Q: What is the starting design, and how does it sit on its target?
The target, a MoaD/ThiS family protein from Nitrospirales: MVTVLLFGQSLKDIVGASELQFEITEGTTLKSLIDAHPDPLEGLMTFLAKSEVLVTVNRKVAVIDSPIRDGDTIKLTHQTNPIFDGARWHNP
The starting nanobody, numbered sequentially like the target: EVQLVESGGGLVQAGESLRLSCAASGSISTFGAVGWYRQPPGKQREGVAAIIGKGHKEYAESVKGRFAISKANAKNTVYLQMNSLRPEDTAVYYCKVERRSRDYWGQGTQVTVSS

Predicted complex (target, then binder):
Amino acid sequence: MVTVLLFGQSLKDIVGASELQFEITEGTTLKSLIDAHPDPLEGLMTFLAKSEVLVTVNRKVAVIDSPIRDGDTIKLTHQTNPIFDGARWHNP
Amino acid sequence: EVQLVESGGGLVQAGESLRLSCAASGSISTFGAVGWYRQPPGKQREGVAAIIGKGHKEYAESVKGRFAISKANAKNTVYLQMNSLRPEDTAVYYCKVERRSRDYWGQGTQVTVSS
């Protein structure tokens, strides 16, 4: 089981919670975890793809492809940026 | 594959309201984002409003305070409430959803605001 912590109101609003727990298997990454749980995690990809989220695993800076293991604490922190040119979801 | 059908467009006077609807053929609770774009005459398509995930909402500066996006997951429908309409809001309005890093677009609905 891994714990996912969400910091920043935007991420909490995306997920509908500030803390979640998931069962995982060997070879799991943050990306594969999100892909396996689109409700509620799919919206996180919008922010992660734009590098607007600091990801840590057990207090070490990580990326979405970083491996995660049973017992890990994953912290996602929204880094507030003034990105107003089009919507965050990439205006065409 | 996601199919989207917009409705609710029409001709209105400045200051009036319209509500747009977008019916989706999938479960919108699993979409990463749902939202509205518009293409004014002779201009590029621009973002209007979006819901990212369960409830994070974003708006273009030009519509903040006048437009409200919402969704009803049980009806697989996204809405855009447009209040205090202005002639510059005249455009074709498109529904867009994002699912698994892919974009799906509706056919569009015309909104015309006369002075």

A: Every structure and outcome here is a computed estimate, not a measurement. In CDR2, Ile52 lies against the target's Ile14, Gly43, Thr46, Phe47 and Arg88, and His56 against Ser10, Ile14 and Phe47. Lys54 and Gly55 make backbone hydrogen bonds with the target's Ile14 and Asp13, and Lys54 forms a salt bridge with its Asp39. In CDR3, the backbone of Arg100 hydrogen-bonds to the target's Glu42, while framework Tyr37 meets its Trp89 and Pro92. Each round mutates the template, the best nanobody so far.

Q: Do asparagine in place of Gly32, isoleucine in place of Lys54 and phenylalanine in place of Arg99 weaken or strengthen the grip?

A: They greatly weaken the predicted grip, leaving no reliable pose. Gly32 and Arg99 only graze the target in the template. Isoleucine cannot replace Lys54's salt bridge to the target's Asp39, a plausible cost, though the mutations cannot be judged separately.

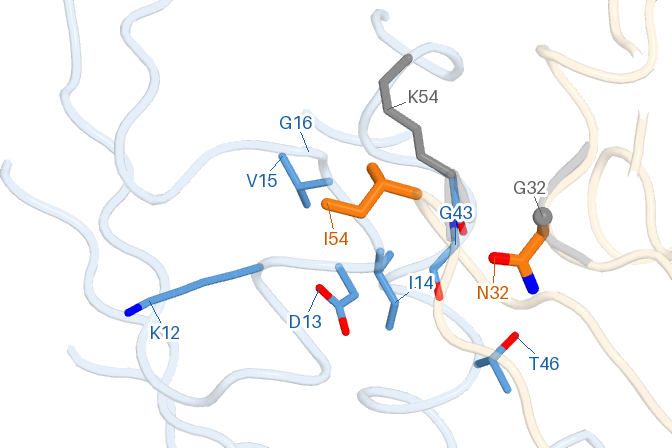
Ile54 and Asn32 overlaid on the earlier pose near the target's Ile14 and Glu42, with old side chains gray, new ones orange and target residues blue. The close-ups each come from a single predicted structure, whose polar contacts are dashed; the text goes by what most predictions agree on, which may be fewer bonds.

Q: With tyrosine in place of His56, serine in place of Ala33 and glutamate in place of Arg102, does it bind less well?

A: No, about as well, by prediction. Tyr56 keeps histidine's contacts and adds the target's Asp13, so either ring seems to fit. Ser33 and Glu102 make no lasting contact. The template stays.

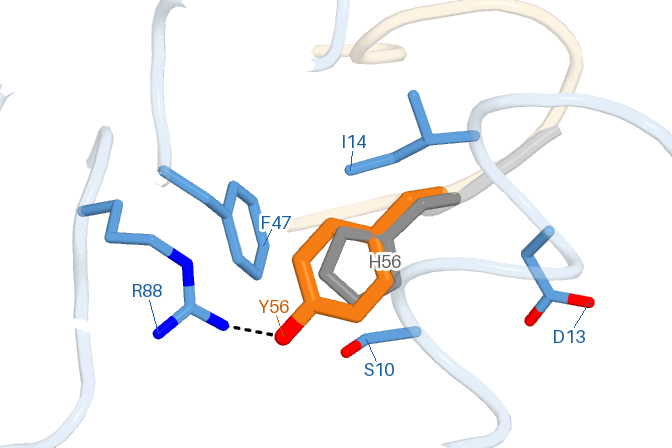
Tyrosine in place of His56, beside the target's Ser10, Asp13, Ile14 and Phe47.

Q: What does leucine in place of Gly53 do to the interaction?

A: It is predicted to loosen it severely, and no convincing pose emerges. Gly53 skims the target's Ile14 and Gly43. A side chain may lack room there, or the loop may need glycine's backbone freedom.

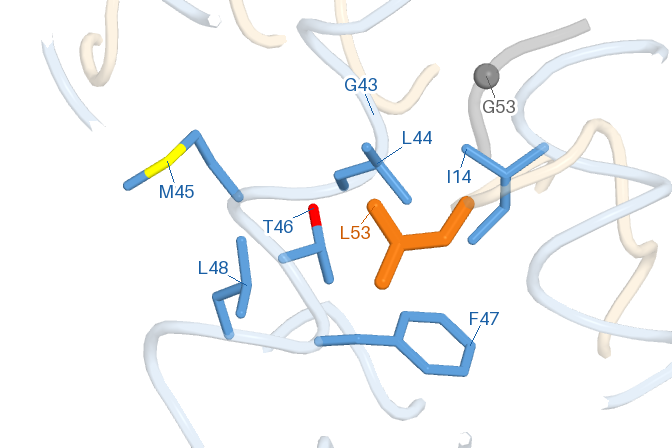
Leucine in place of Gly53, overlaid on the earlier pose near the target's Ile14, Gly43 and Phe47.

Q: How does asparagine in place of Arg99 affect complex formation?

A: It is predicted to leave it essentially unaffected. Asn99 sits closer against the target's Glu42, and neighbouring Arg100 gains salt bridges to the target's Asp35 and Glu42. Arg100 also nears the target's positive Lys31, perhaps cancelling the benefit. The mutation is not kept.

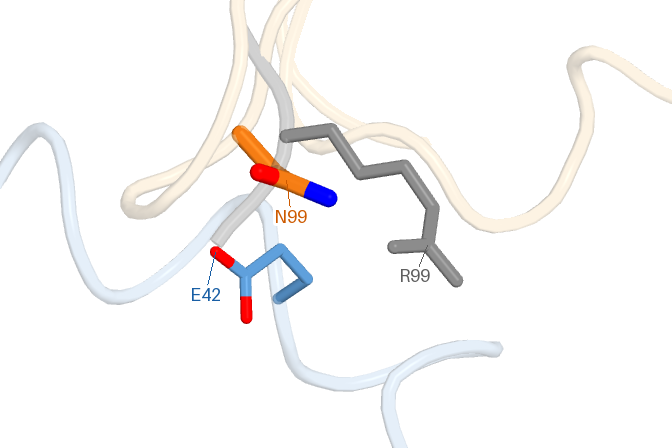
Asparagine in place of Arg99, beside the target's Glu42.

Q: Do arginine in place of Ser29, lysine in place of Gly53 and valine in place of Lys54 favour binding?

A: They strongly disfavour predicted binding, with no dependable pose. Ser29 only brushes the target's Asp39. Losing Gly53, costly on its own earlier, could suffice, and valine also gives up Lys54's charge.

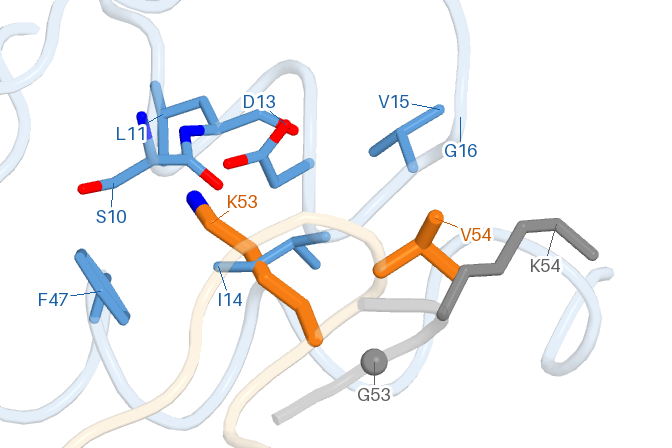
Val54 and Lys53 overlaid on the earlier pose near the target's Asp13, Ile14 and Val15.

Q: With isoleucine in place of Tyr59, should we expect improvement?

A: Yes, improvement is expected, and Ile59 joins the template. Neither side chain makes steady contact with the target, so the contacts do not explain the gain.

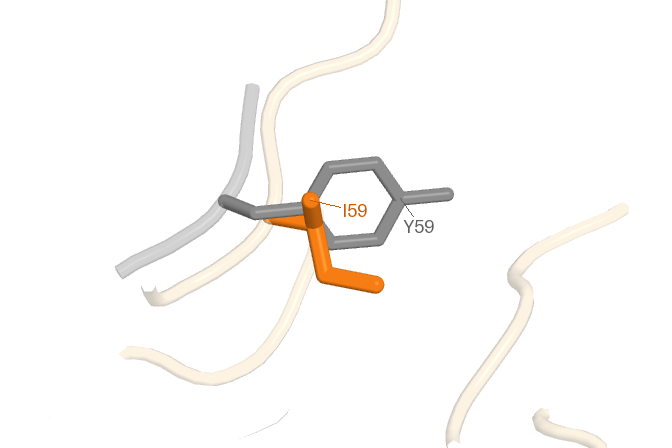
Isoleucine in place of Tyr59, with no target residue near enough to draw.

Q: Does tyrosine in place of Ile52 weaken or strengthen the grip?

A: It sharply weakens the modelled grip, and the pose becomes uncertain. Isoleucine's branched side chain nestles against the target's Ile14, Gly43, Thr46 and Phe47. In this template, a long, flat ring apparently cannot take over that fit.

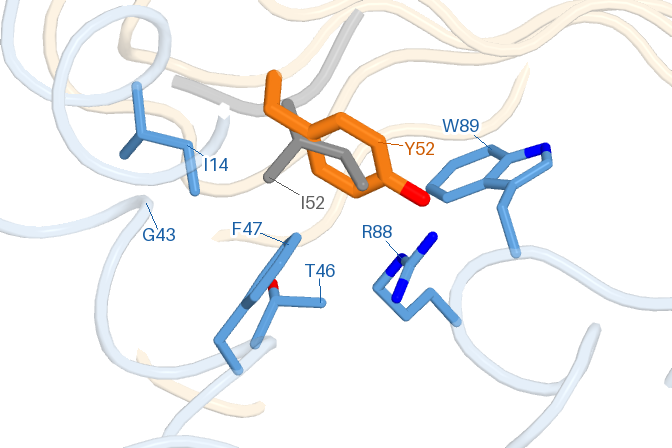
Tyrosine in place of Ile52, overlaid on the earlier pose near the target's Ile14, Thr46 and Phe47.

Q: With aspartate in place of Gly35, arginine in place of Ile52 and leucine in place of Gly55, does it bind less well?

A: Yes, far less well in the prediction, without a trustworthy pose. Arg52 brings charge to a largely nonpolar patch, a likely suspect. But Gly35 lies near the target's Trp89 and Gly55 bonds to its Asp13, so those changes could also matter.

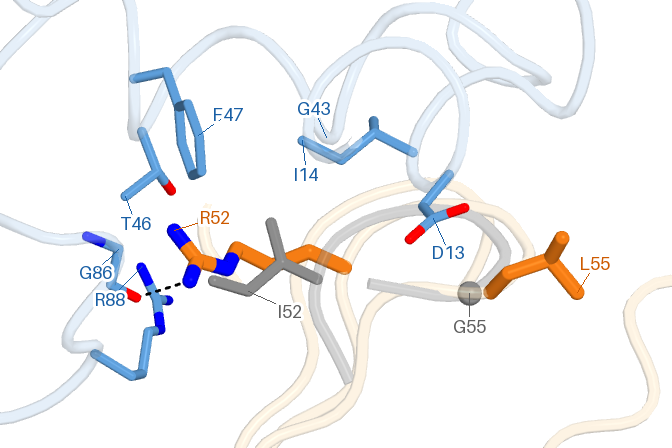
Arg52 and Leu55 with the target's Asp13, Ile14, Thr46 and Phe47.

Q: What does phenylalanine in place of Ile52 do to the interaction?

A: It loosens the computed interaction greatly, leaving the placement unresolved. Phenylalanine is hydrophobic like isoleucine, so that property alone seems insufficient against the target's Ile14 and Phe47.

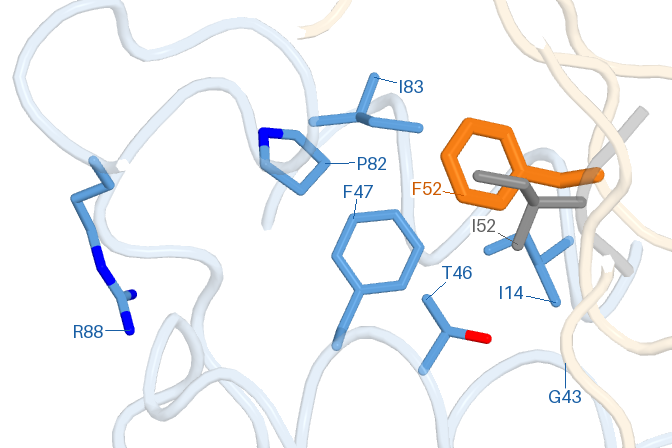
Phenylalanine in place of Ile52, with the target's Ile14, Thr46 and Phe47.

Q: How does alanine in place of Arg100 affect complex formation?

A: It is predicted to be disfavoured. The backbone bond to the target's Glu42 survives, but the nanobody's Tyr37 and Arg45 lose contact with the target's Asn91 and Pro92, respectively. Removing positive charge near the target's acidic Asp35 and Glu42 may contribute.

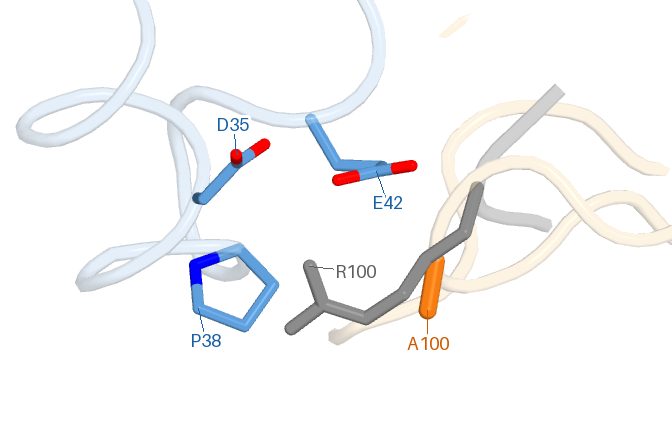
Alanine in place of Arg100, near the target's Asp35, Pro38 and Glu42.

Q: Does methionine in place of Ile52 favour binding?

A: It heavily disfavours predicted binding, and no clear pose remains. Methionine is nonpolar but flexible and unbranched, and presumably reproduces isoleucine's fit poorly.

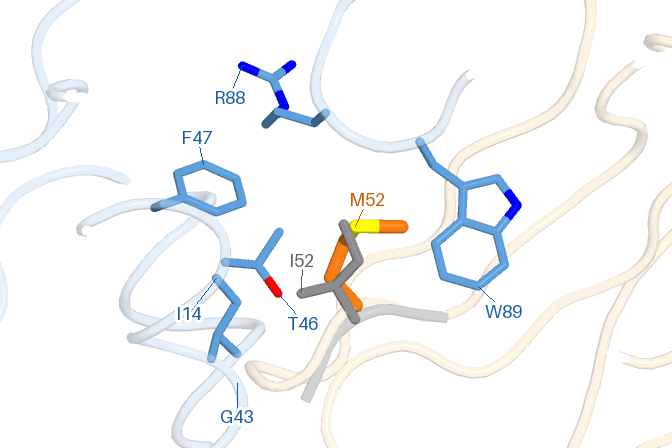
Methionine in place of Ile52, overlaid on the earlier pose near the target's Ile14, Thr46 and Phe47.

Q: With glutamate in place of Arg100, should we expect improvement?

A: No, expect a steep decline. The backbone bond persists, but the nanobody's Thr30 leaves the target's Pro38, and its Arg45 and Trp105 leave the target's Pro92. Repulsion from the target's Asp35 and Glu42 could explain why glutamate fares worse than alanine.

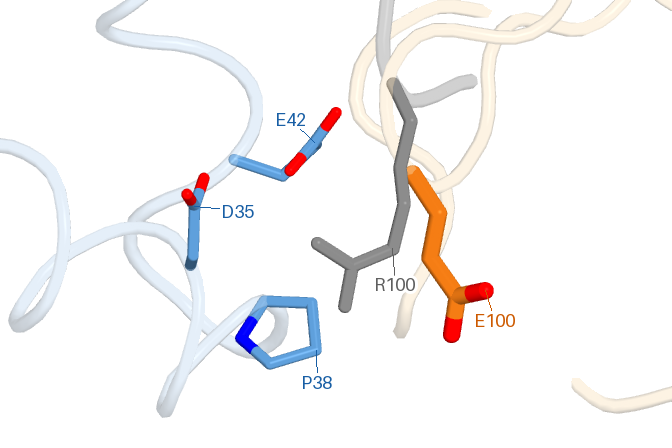
Glutamate in place of Arg100, near the target's Asp35, Pro38 and Glu42.

Q: Do arginine in place of Ser29, valine in place of Thr30 and proline in place of Arg100 weaken or strengthen the grip?

A: Neither, the predicted grip is essentially unchanged. Positions 29, 30 and 100 give up their holds on the target's Asp39, Pro38 and Glu42, and the nanobody's Tyr37 loses contacts too. Its Phe31, however, settles against the target's Pro38 and Asp39, and its Arg99 forms a salt bridge to the target's Glu42, perhaps compensating. The template stays.

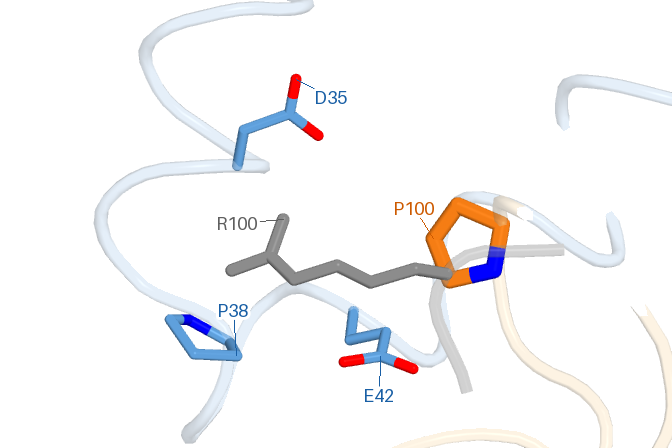
Proline in place of Arg100, near the target's Asp35, Pro38 and Glu42.

Q: With arginine in place of Gly55, does it bind less well?

A: No, it is predicted to bind better, and Arg55 joins Ile59 in the template. The backbone bond to the target's Asp13 remains, while the new side chain lies along that aspartate and forms a salt bridge with it. This probably outweighs the lost contact between the nanobody's Arg45 and the target's Pro92.

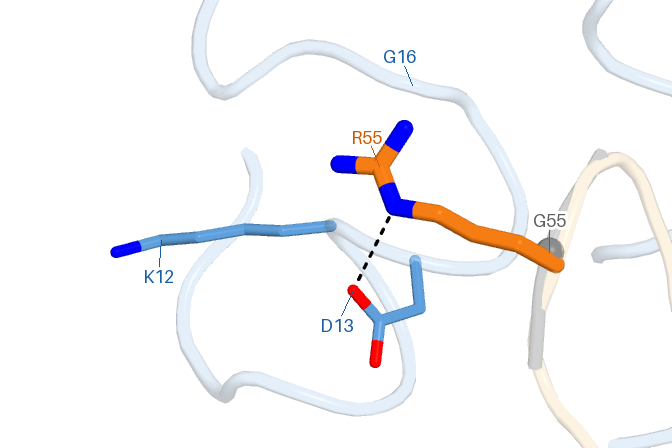
Arginine in place of Gly55, beside the target's Lys12, Asp13 and Gly16.

Q: What do tryptophan in place of Arg55, isoleucine in place of Glu58 and histidine in place of Arg100 do to the interaction?

A: They loosen it greatly, by prediction. Trp55 touches the target's Asp13 and Gly16, Ile58 reaches its Trp89, and the backbone bonds at 55 and 100 hold. Yet the salt bridge to Asp13 is gone. Losing both arginines beside acidic residues may be responsible, though no mutation is isolated.

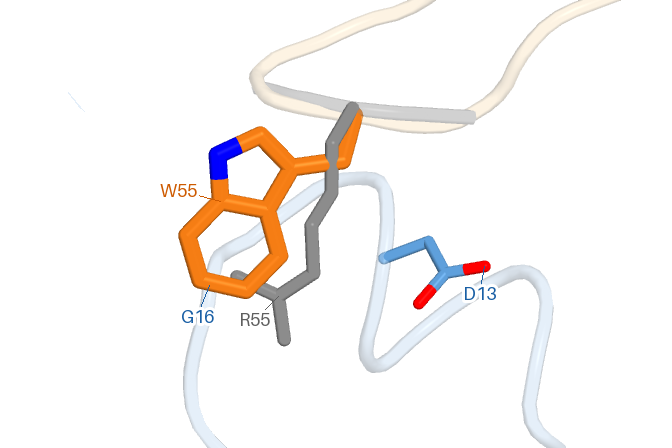
Tryptophan in place of Arg55 near the target's Asp13 and Gly16, with the old binder overlaid on the new pose.

Q: How do asparagine in place of Thr30, tyrosine in place of His56 and tyrosine in place of Ser101 affect complex formation?

A: It is predicted to be disfavoured. Tyr56 matches histidine's contacts, and Tyr101 gains a hydrogen bond to the target's Asp35 and touches its Met45. Asn30 loses the target's Pro38, but the contacts do not single out a cause.

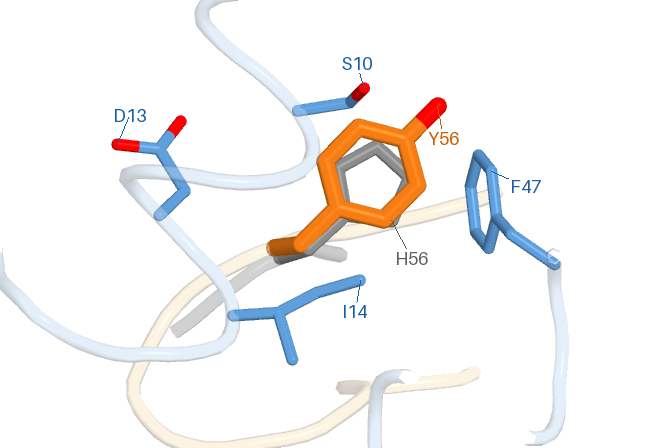
Tyrosine in place of His56, beside the target's Ser10, Asp13, Ile14 and Phe47.

Q: Does asparagine in place of Glu98 favour or disfavour binding?

A: Neither, according to the prediction. Glutamate's hydrogen bond to the target's Thr46 disappears, and the shorter asparagine only grazes its Glu42, so that bond seems dispensable. The template keeps Glu98.

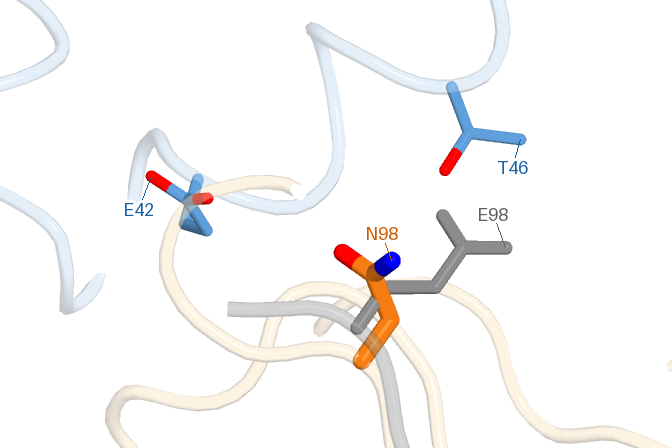
Asparagine in place of Glu98, near the target's Glu42 and Thr46.

Q: With glycine in place of Ile52, should we expect improvement?

A: No, expect a large decline, with no settled pose. Removing the side chain presumably leaves a gap against the target's Ile14, Thr46 and Phe47.

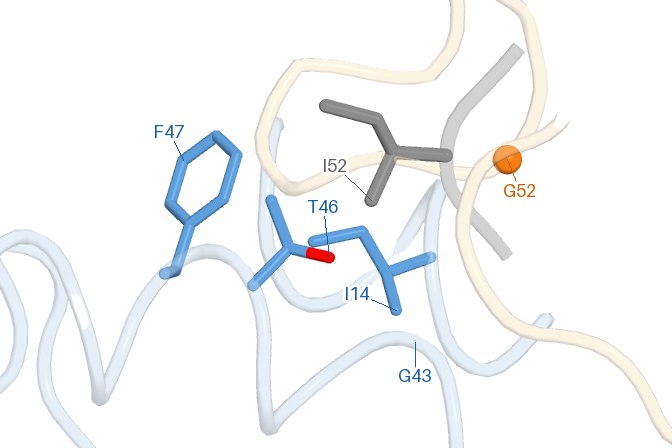
Glycine in place of Ile52, overlaid on the earlier pose near the target's Ile14, Thr46 and Phe47.

Q: Do serine in place of Ala33, tyrosine in place of Ile52 and asparagine in place of Glu98 weaken or strengthen the grip?

A: They strengthen the predicted grip, and all are kept. Tyr52 retains the target's Thr46 and Phe47, leaves Ile14 and Gly43, and reaches His90 and Asn91, hydrogen-bonding to their backbone. The nanobody's Glu58 also bonds to the target's His90. Ser33 makes no lasting contact, and Asn98 gives up the bond to the target's Thr46. Tyrosine alone fared badly earlier, so its setting appears decisive: Ser33, Asn98 or the since-acquired Arg55 may permit this arrangement.

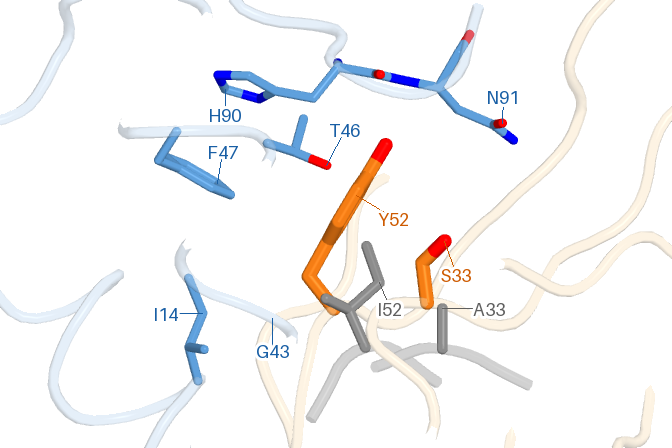
Tyr52 and Ser33 with the target's Thr46, Phe47, His90 and Asn91.

Q: Which design comes out best overall?

A: This last one, carrying Ser33, Tyr52, Arg55, Asn98 and Ile59. It is predicted to bind far better than the start, with a confidently modelled interface.
Its sequence: EVQLVESGGGLVQAGESLRLSCAASGSISTFGSVGWYRQPPGKQREGVAAIYGKRHKEIAESVKGRFAISKANAKNTVYLQMNSLRPEDTAVYYCKVNRRSRDYWGQGTQVTVSS

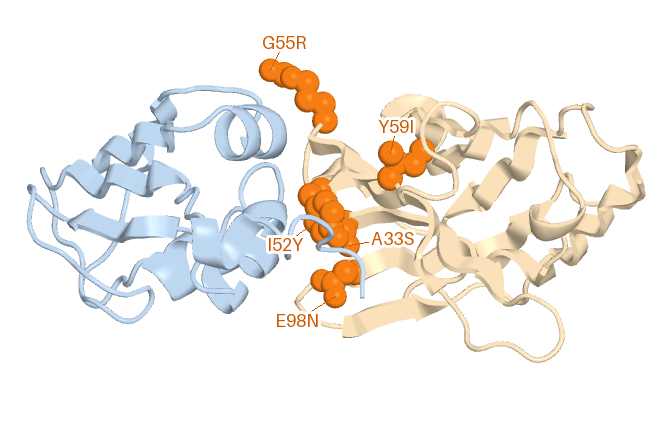
The final complex, target pale blue and binder pale orange, with side chains that differ from the start as orange spheres.

Q: What does this target want from a binder?

A: The predictions favour an interface centred on CDR2. Position 52 needs a close fit against the target's Thr46 and Phe47: isoleucine, or tyrosine with the right accompanying residues. Glycine suits 53, and histidine or tyrosine suits 56. Positive side chains at 54 and 55 complement the target's Asp39 and Asp13, while their backbone bonds to its Ile14 and Asp13. The nanobody's Tyr37, Ala50 and Glu58 hold the target's Trp89 to Pro92 stretch, and isoleucine is favoured at 59 for reasons unclear. Arginine suits 100, near the target's Glu42, though it is not indispensable. The predictions argue against an acid at 100, a bulky residue at 53, and replacing Ile52 on its own.